Designing a minibinder against Nectin cell adhesion molecule 3

Target, Nectin cell adhesion molecule 3: MGSPRRPCAWASLLWGCLSVVLAQQVTVRHELTGYLGKKVILPCSIALTGPDVKLSQVTWVNEIGGRRQNVAVYHPSHGPYYPMEKNSRRIHFLVESLTDATLVIEHLLMTDEGTYSCEFATYPYGNEVGTTKLIVLAKPTSGAEALEVKASNVEQPVAVCTSSNGKPPARVTWQSRLNGNSSVKQTNNSDGTVTVTQHYTMIPTKEANEQQITCLVEHVALTQPESFPVRLSILCELRLWGD

Starting binder: GDEEAKKLARELARELYEKIKGLPEPEQKEIVFKYIRKNMDVKKPGKASYIAMLTVREVKREQ

Backbone model:
């Protein structure tokens, strides 16, 4: 290659070999996060290249729990159709267009979580597909409280921190200077969210009464961790001496 | 609902296979769509179009 017969011809041959390949490109977001009960928008568009490529329809298919379902179909002569929704207003195309198939999901449900494929039917070259993973989050409701106990020399729970109805499960921890342990319990709720309960267990000594420990709750839906200080309530039994 | 539409599409694919096999898919769909509109009580054009799309997919599976 160091001495082509004609340097301009070599440059011309190199440029000729780098011909532009005409390609149909579907633009989607690979992954999207939505919040339970809120709206999410799944962008999907196609850039047509080359003459005589015809778009006939666009289809959204989801795969949720291994089941594939047609969610929305648009054909310009026949209009949109929503096979799985009795009420098409919840899931619908943003606009009626063959090149912009952006999908809207209103009032997001946990069961909407899954993979969504936007498929453009082209002729004669066949389908072009873009795929979006939709993750549904639920912001937990959290709090902590002291458990009223009597002073003793036996370990028992003295506080509880609960982070309810989160998805994913919240990370719940206790910050304490006292000599105790934490125990965690997760409960799967019927709606797919998780409640996390974190007990703080210690020997409830008289000296620990009114001491403060703090529950820290971390979750992807929180801009910063939530803190719930708790003042321990450890009762000392009074002994009465009579005459 | 959608299972009923899929069942109908499978039946239509069997019935119309010989008539539409080998044709371009858009032409297959138009033939099936017109058949549905003429011979069946499917009121919404979008639904008829959807069933036609499913039918063409069934025919493609058999080719």
């Amino acid at each position: 290659m160091g001495s082509p017969r004609r340097p301009c011809a070599w440059a011309s041959l190199l440029w000729g070999c780098l011909s532009v390949v005409l390609a149909q490109q579907v633009t989607v977001r690979h992954e999207l996060t939505g919040y339970l009960g809120k709206k999410v928008i799944l962008p999907c568009s196609i850039a047509l290249t080359g003459p005589d490529v015809k778009l006939s329809q666009v289809t959204w298919v989801n795969e949720i729990g291994g089941r594939r379902q047609n969610v929305a179909v648009y054909h310009p002569s026949h209009g949109p159709y929503y096979p799985m929704e009795k009420n098409s207003r919840r899931i619908h195309f943003l606009v009626e267009s063959l090149t912009d198939a952006t999908l809207v999901i209103e009032h997001l449900l946990m069961t909407d979580e899954g993979t969504y494929s936007c498929e453009f039917a082209t002729y004669p070259y066949g389908n072009e597909v873009g795929t979006t993973k939709l993750i549904v989050l639920a912001k937990p409701t959290s709090g902590a409280e002291a458990l009223e106990v009597k002073a003793s020399n036996v370990e028992q729970p003295v506080a509880v921190c609960t982070s309810s109805n989160g998805k994913p499960p919240a990370r719940v921890t206790w910050q304490s200077r006292l000599n105790g342990n934490s125990s965690v319990k997760q409960t799967n709720n019927s709606d797919g969210t998780v409640t996390v309960t974190q007990h703080y267990t210690m020997i409830p000594t008289k000296e620990a009464n009114e001491q403060q420990i703090t529950c820290l709750v971390e979750h992807v839906a929180l801009t910063q961790p939530e803190s719930f200080p708790v003042r321990l309530s450890i009762l000392c039994e009074l002994r009465l001496w009579g005459d | 609902g959608d299972e009923e539409a899929k069942k109908l599409a499978r039946e239509l694919a069997r019935e119309l296979y010989e008539k539409i096999k080998g044709l371009p898919e858009p032409e297959q769909k138009e033939i099936v769509f017109k058949y549905i509109r003429k011979n069946m009580d499917v009121k919404k054009p979008g639904k008829a179009s959807y069933i036609a799309m499913l039918t063409v997919r069934e025919v493609k599976r058999e080719q």

All structures and changes in binding described here were predicted by computation, not measured.

Variant 1. With P26L and Y50I in the starting binder, the first template, the complex was predicted to be less stable. Binder P26 had rested against target Y123, while Y50 had hydrogen-bonded to target N70 and lain against V73, Y81 and P83. Isoleucine lacks both the hydroxyl and the broad ring, a plausible cost, although the variant could not be placed reliably.

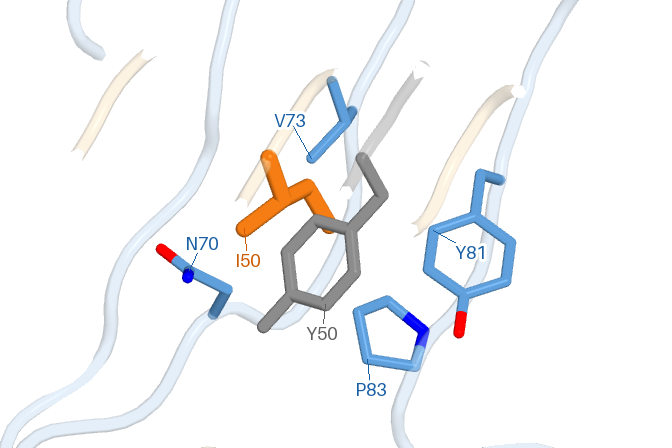
Y50I beside target N70, V73, Y81 and P83, with the old side chain gray, the new one orange and target residues blue. The close-ups each come from a single predicted structure, whose polar contacts are dashed; the discussion ignores those that don't recur across predictions.

Variant 2. Carrying S49N and L54K, the modelled complex appeared about as stable as the template's, which was retained. On binder helix 3, S49 had hydrogen-bonded to target H78, and L54 had only grazed target N70. Asparagine can also form hydrogen bonds, but the pose was too uncertain to show whether it did.

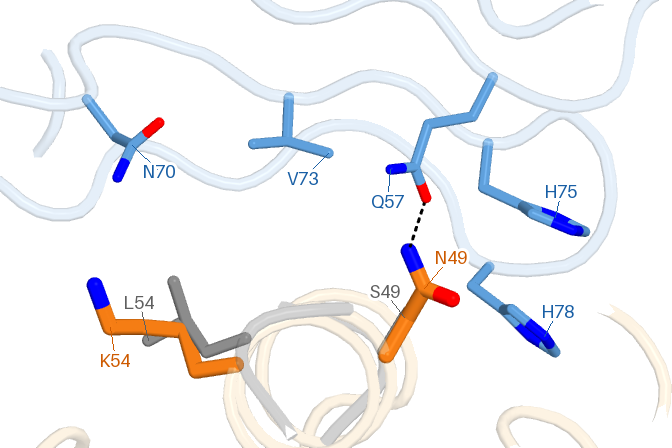
S49N and L54K with target Q57, N70, V73, H75 and H78.

Variant 3. F33Y and S49H left the binder's predicted hold on the target tighter, and this variant became the template. On binder helix 2, Y33 kept phenylalanine's contact with target H78 and added a hydrogen bond to it. Binder H49 gave up serine's bond to H78, bonded to target Q57 instead, and lay against Q57, H75 and H78. Rings with polar groups seemed to suit this histidine-bearing surface, though neither mutation was tested alone.

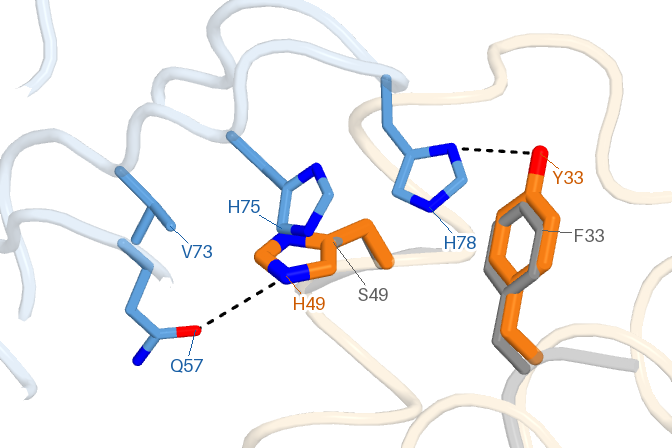
S49H and F33Y with target Q57, V73, H75 and H78.

Variant 4. Next came E30W and L54Y. Relative to the template, predicted affinity was greatly lowered. Binder E30 and L54 had only brushed target H78 and N70, respectively. Large aromatics may have crowded these margins, but no dependable pose emerged to confirm it.

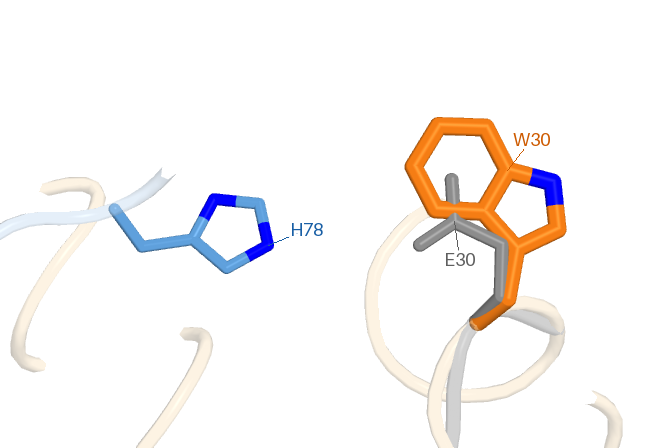
E30W near target H78, overlaid on the template's pose.

Variant 5. Once the binder acquired P24S and E30F, the complex was expected to be much less stable. In the template, binder loop residue P24 lay against target Y123. The variant's placement was uncertain, but an aromatic at binder position 30 had again accompanied a large loss, hinting that the spot beside target H78 suited glutamate better.

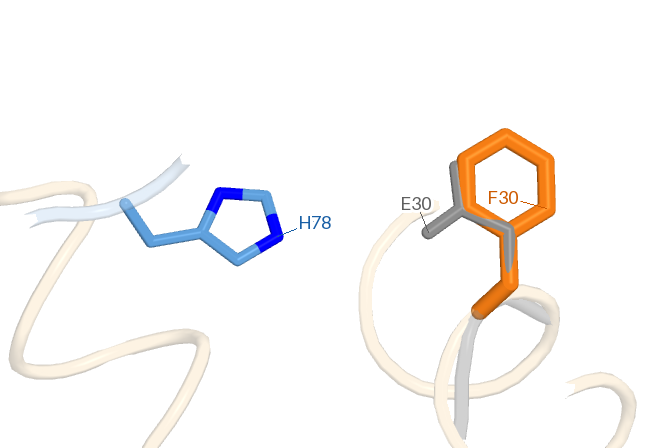
E30F near target H78, overlaid on the template's pose.

Variant 6. Carrying Y33Q and K47I, the complex appeared far less stable in the prediction than the template's. Glutamine removed the binder ring that had covered target H78, and the short, branched isoleucine replaced a long lysine lying along target Y81. Either change could have mattered, and the new contacts remained unresolved.

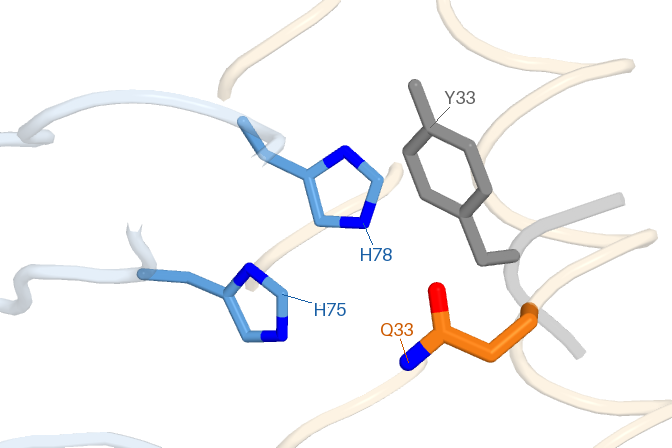
Y33Q with target H75 and H78, overlaid on the template's pose.

Variant 7. P45I and K47A left the computed hold much looser than the template's. Binder P45 had sat against target H78, and K47 against target Y81. No trustworthy pose was found, but alanine probably offered Y81 too little surface, and losing proline may have loosened the start of helix 3.

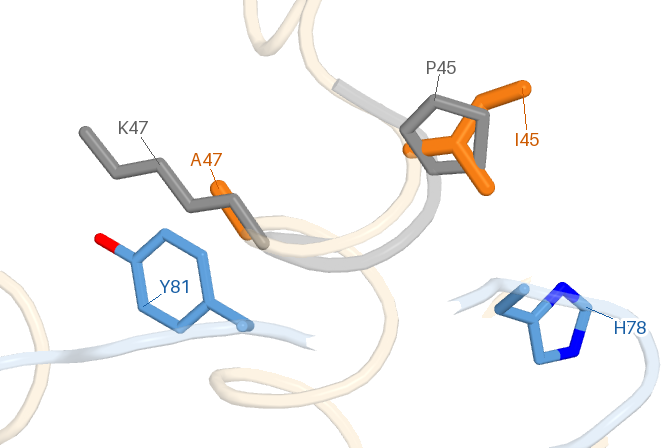
K47A and P45I with target H78 and Y81, overlaid on the template's pose.

Variant 8. The mutations here were K47Y and R57T. Predicted affinity fell far below the template's, and the binder could not be positioned with confidence. Binder R57 had lightly touched target Q57, T59, N70 and E119. Branched, small and aromatic replacements for K47 had now all accompanied large losses, suggesting that lysine's flexible chain or charge mattered beside target Y81, though each came with another mutation.

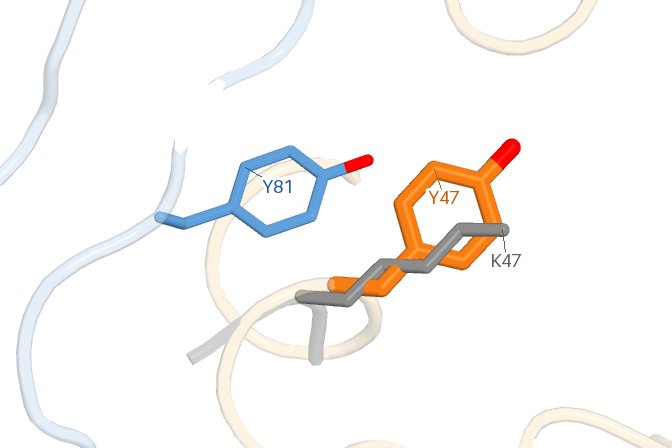
K47Y beside target Y81.

Variant 9. With E30R and Y50R in the binder, the complex was predicted to be far less stable. The first reversed a charge near target H78, and the second removed the ring spanning target N70, V73, Y81 and P83. A flexible, charged arginine was presumably a poor substitute on that partly nonpolar patch, although the pose was unresolved.

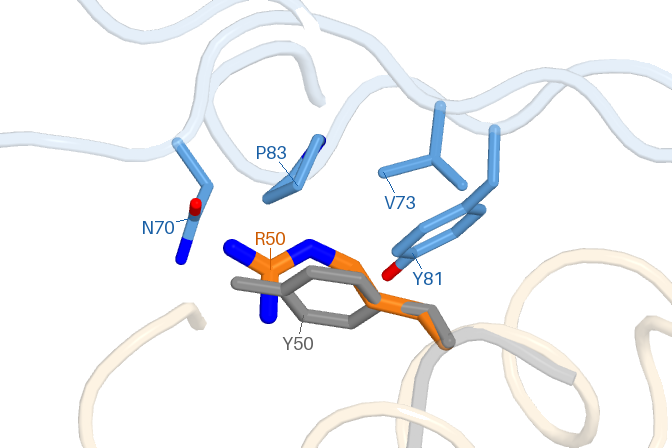
Y50R with target N70, V73, Y81 and P83, overlaid on the template's pose.

Variant 10. Carrying Y33S and M53Q, the modelled complex appeared much less stable than the template's. Binder M53 had lain against target Q57 and V73, and glutamine made that position polar. Serine kept a hydroxyl at position 33 but probably lacked the reach to meet target H78. Neither idea could be checked against a reliable pose.

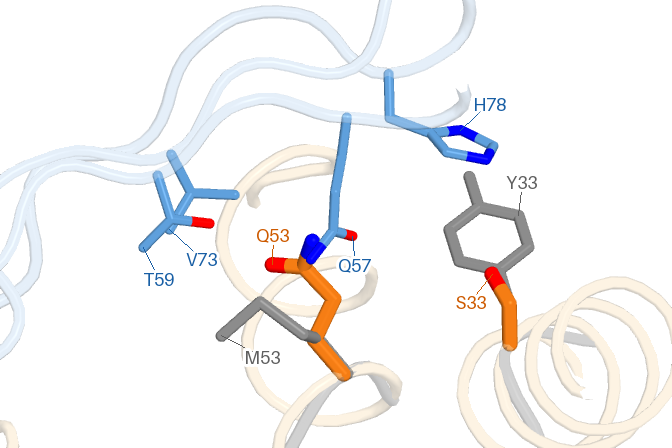
M53Q and Y33S with target Q57, T59, V73 and H78, overlaid on the template's pose.

Variant 11. K6E and K44D left the predicted hold far tighter, and both passed into the new template. Neither lysine had made lasting target contact; afterwards binder E6 still made none, and loop residue D44 only skimmed target Y81. The larger changes lay elsewhere: the backbone of binder G1 hydrogen-bonded to target Q69 and D2 bonded to target Y81, while binder P26 left target Y123 and M53 left target Q57. Swapping positive charges for negative ones may have helped the binder's N-terminus settle onto the target, an indirect effect attributable to neither mutation alone.

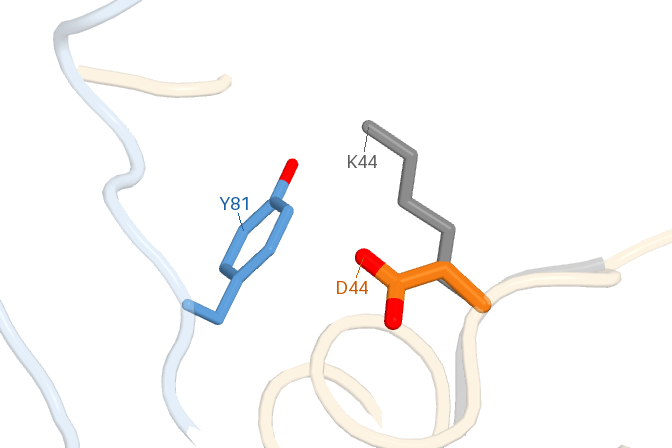
K44D beside target Y81.

Variant 12. Next came D2N and G46L. Against the new template, computed affinity was greatly lowered, with no credible pose. Binder D2 had hydrogen-bonded to target Y81 and met target P83 through both packing and a backbone bond; asparagine removed its charge. Binder G46 had bonded backbone to backbone with target H78, a close approach that probably left no room for leucine.

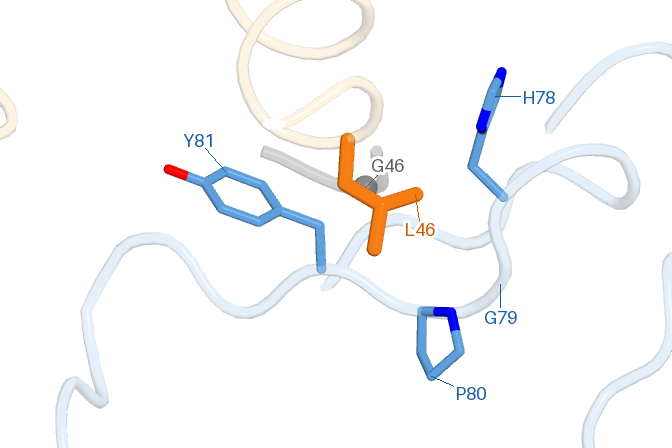
G46L with target H78, G79, P80 and Y81.

Variant 13. Once the binder acquired P26A and M53F, the complex was expected to be much less stable. Binder P26 had no persistent contact in this template, whereas M53 rested on target V73. A rigid ring may have fitted there less well than pliable methionine, but the pose was uncertain and a structural role for the proline remained possible.

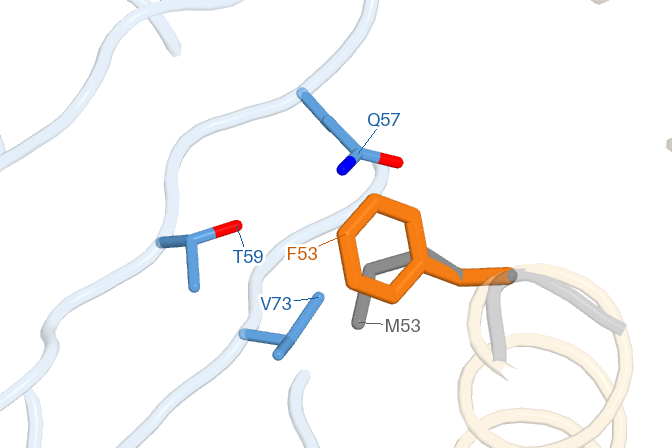
M53F with target Q57, T59 and V73, overlaid on the template's pose.

Variant 14. Carrying G1T and H49L, the complex appeared far less stable than the template's in the prediction. Binder G1 had used its backbone to bond to target Q69, which threonine could in principle also do. Leucine, however, could not reproduce the side-chain bond from binder H49 to target Q57, or its flat ring against H75 and H78. This was a plausible cause, unconfirmed by any firm pose.

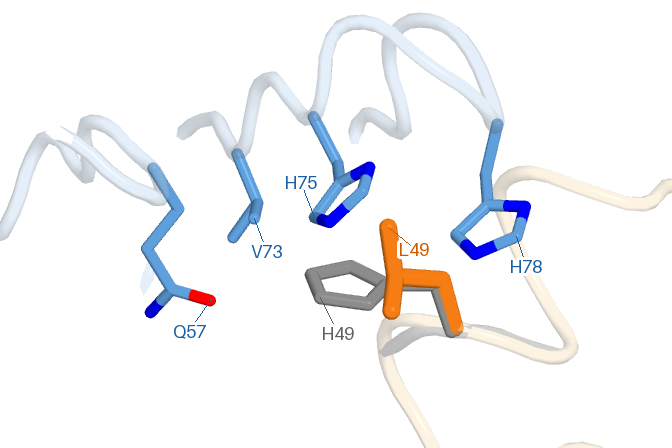
H49L with target Q57, V73, H75 and H78, overlaid on the template's pose.

Variant 15. I31P and R57Q left the predicted hold about as it was, and neither was kept. Binder position 31 stayed clear of the target, position 57 lost its faint touch on target N70, and binder P26 regained target Y123. Proline usually disrupts a helix, so the tolerance for it in helix 2 was surprising, and the contacts did not explain it.

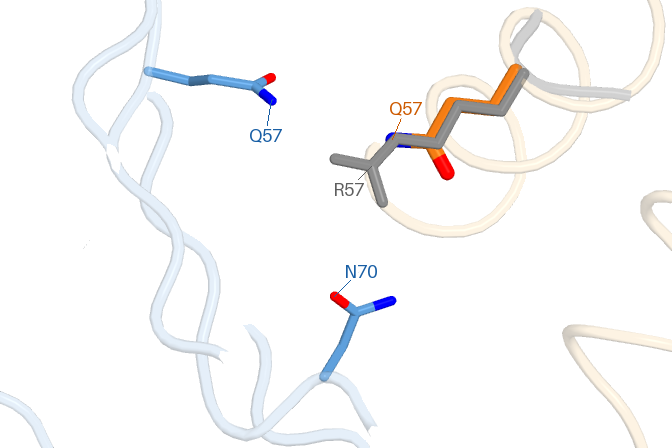
Binder R57Q with target Q57 and N70.

Variant 16. The mutations here were G46S and M53L. Relative to the template, predicted affinity was sharply lowered, and the binder's position became uncertain. Even serine may have obstructed the backbone pairing of binder position 46 with target H78. Alternatively, branched leucine may have met target V73 less well than methionine had.

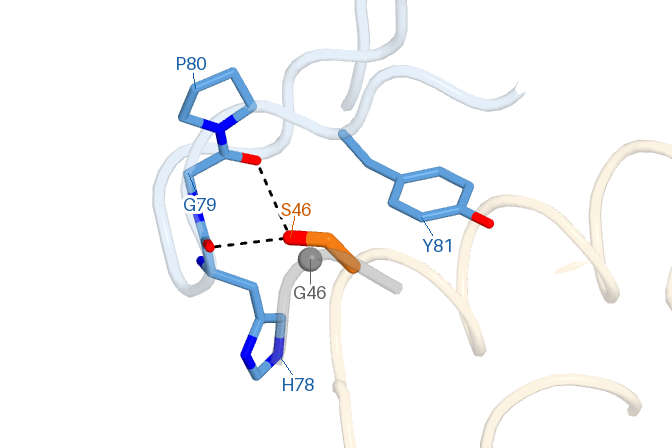
G46S with target H78, G79, P80 and Y81.

Variant 17. With P24S and K29I in the binder, the complex was predicted to be more stable, and this variant became the template. Binder S24 settled against target Y123, which P24 had no longer been contacting, and P26 returned there too. Binder I29 lost lysine's hydrogen bond to target Q57 and only grazed it. Binder H49 gained a bond to target H78 as Y33 lost its own, and M53 left target V73. Renewed packing on Y123 may have outweighed the losses. P24S had also appeared in variant 5, on an earlier template, which made E30F the likelier cause of that decline.

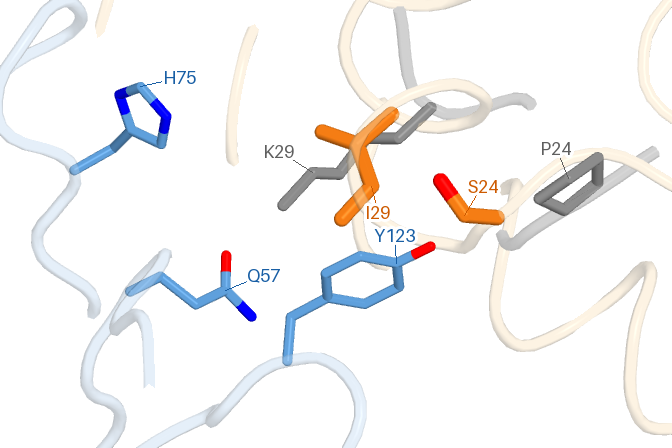
K29I and P24S with target Q57, H75 and Y123.

Variant 18. Carrying E30S and R57H, the modelled complex appeared less stable than the template's, so both were dropped. Binder E30 had by then been hydrogen-bonding to target H78, and R57 had brushed target Q57, T59, N70 and E119. Neither shorter replacement kept a lasting contact. Binder Y33 regained its bond to H78 while H49 lost its own, so the loss of glutamate's bond or arginine's reach may explain the decline.

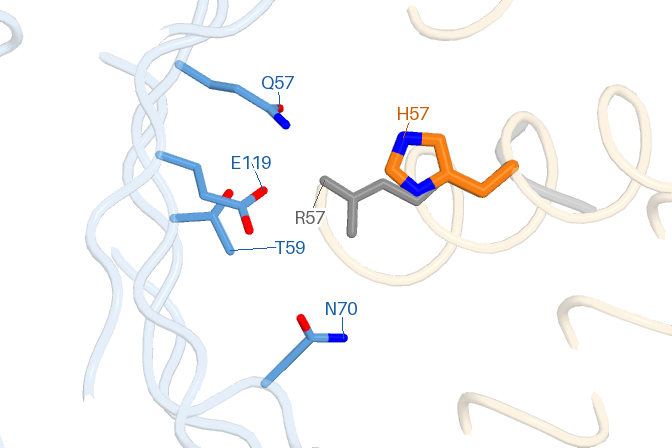
R57H with target Q57, T59, N70 and E119.

The best design was variant 17, which carried K6E, P24S, K29I, F33Y, K44D and S49H. It had a confidently modelled interface and was predicted to bind far better than the start.

Final binder: GDEEAEKLARELARELYEKIKGLSEPEQIEIVYKYIRKNMDVKDPGKAHYIAMLTVREVKREQ

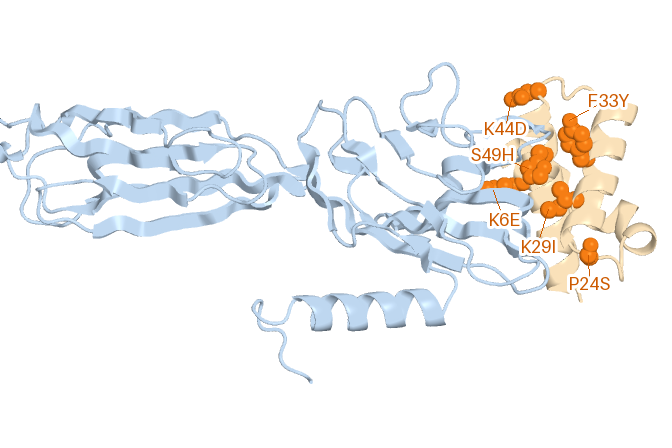
The final complex, with the target pale blue, the binder pale orange and side chains that differ from the start shown as orange spheres.

The predictions favored a binder built around target H78. That meant glycine at binder position 46 for backbone pairing, proline at 45 and tyrosine at 33 for packing, glutamate at 30 for a hydrogen bond, and histidine at 49, which bonded to target H78 and Q57 and lay against H75. Alongside, they favored tyrosine at binder position 50 across target N70, V73, Y81 and P83, lysine at 47 along target Y81, and flexible methionine at 53 against target Q57. At the edges, binder G1 and D2 engaged target Q69, Y81 and P83, while S24 and P26 met target Y123. Acidic residues at binder positions 6 and 44 were favored as a pair.

The predictions argued against a side chain at binder position 46, aromatic or positive residues at 30, removal of the rings at 33 and 50, leucine at 49, and the replacements tried at 47 and 53. Because every mutation came with a partner, these preferences remained inferences about individual positions.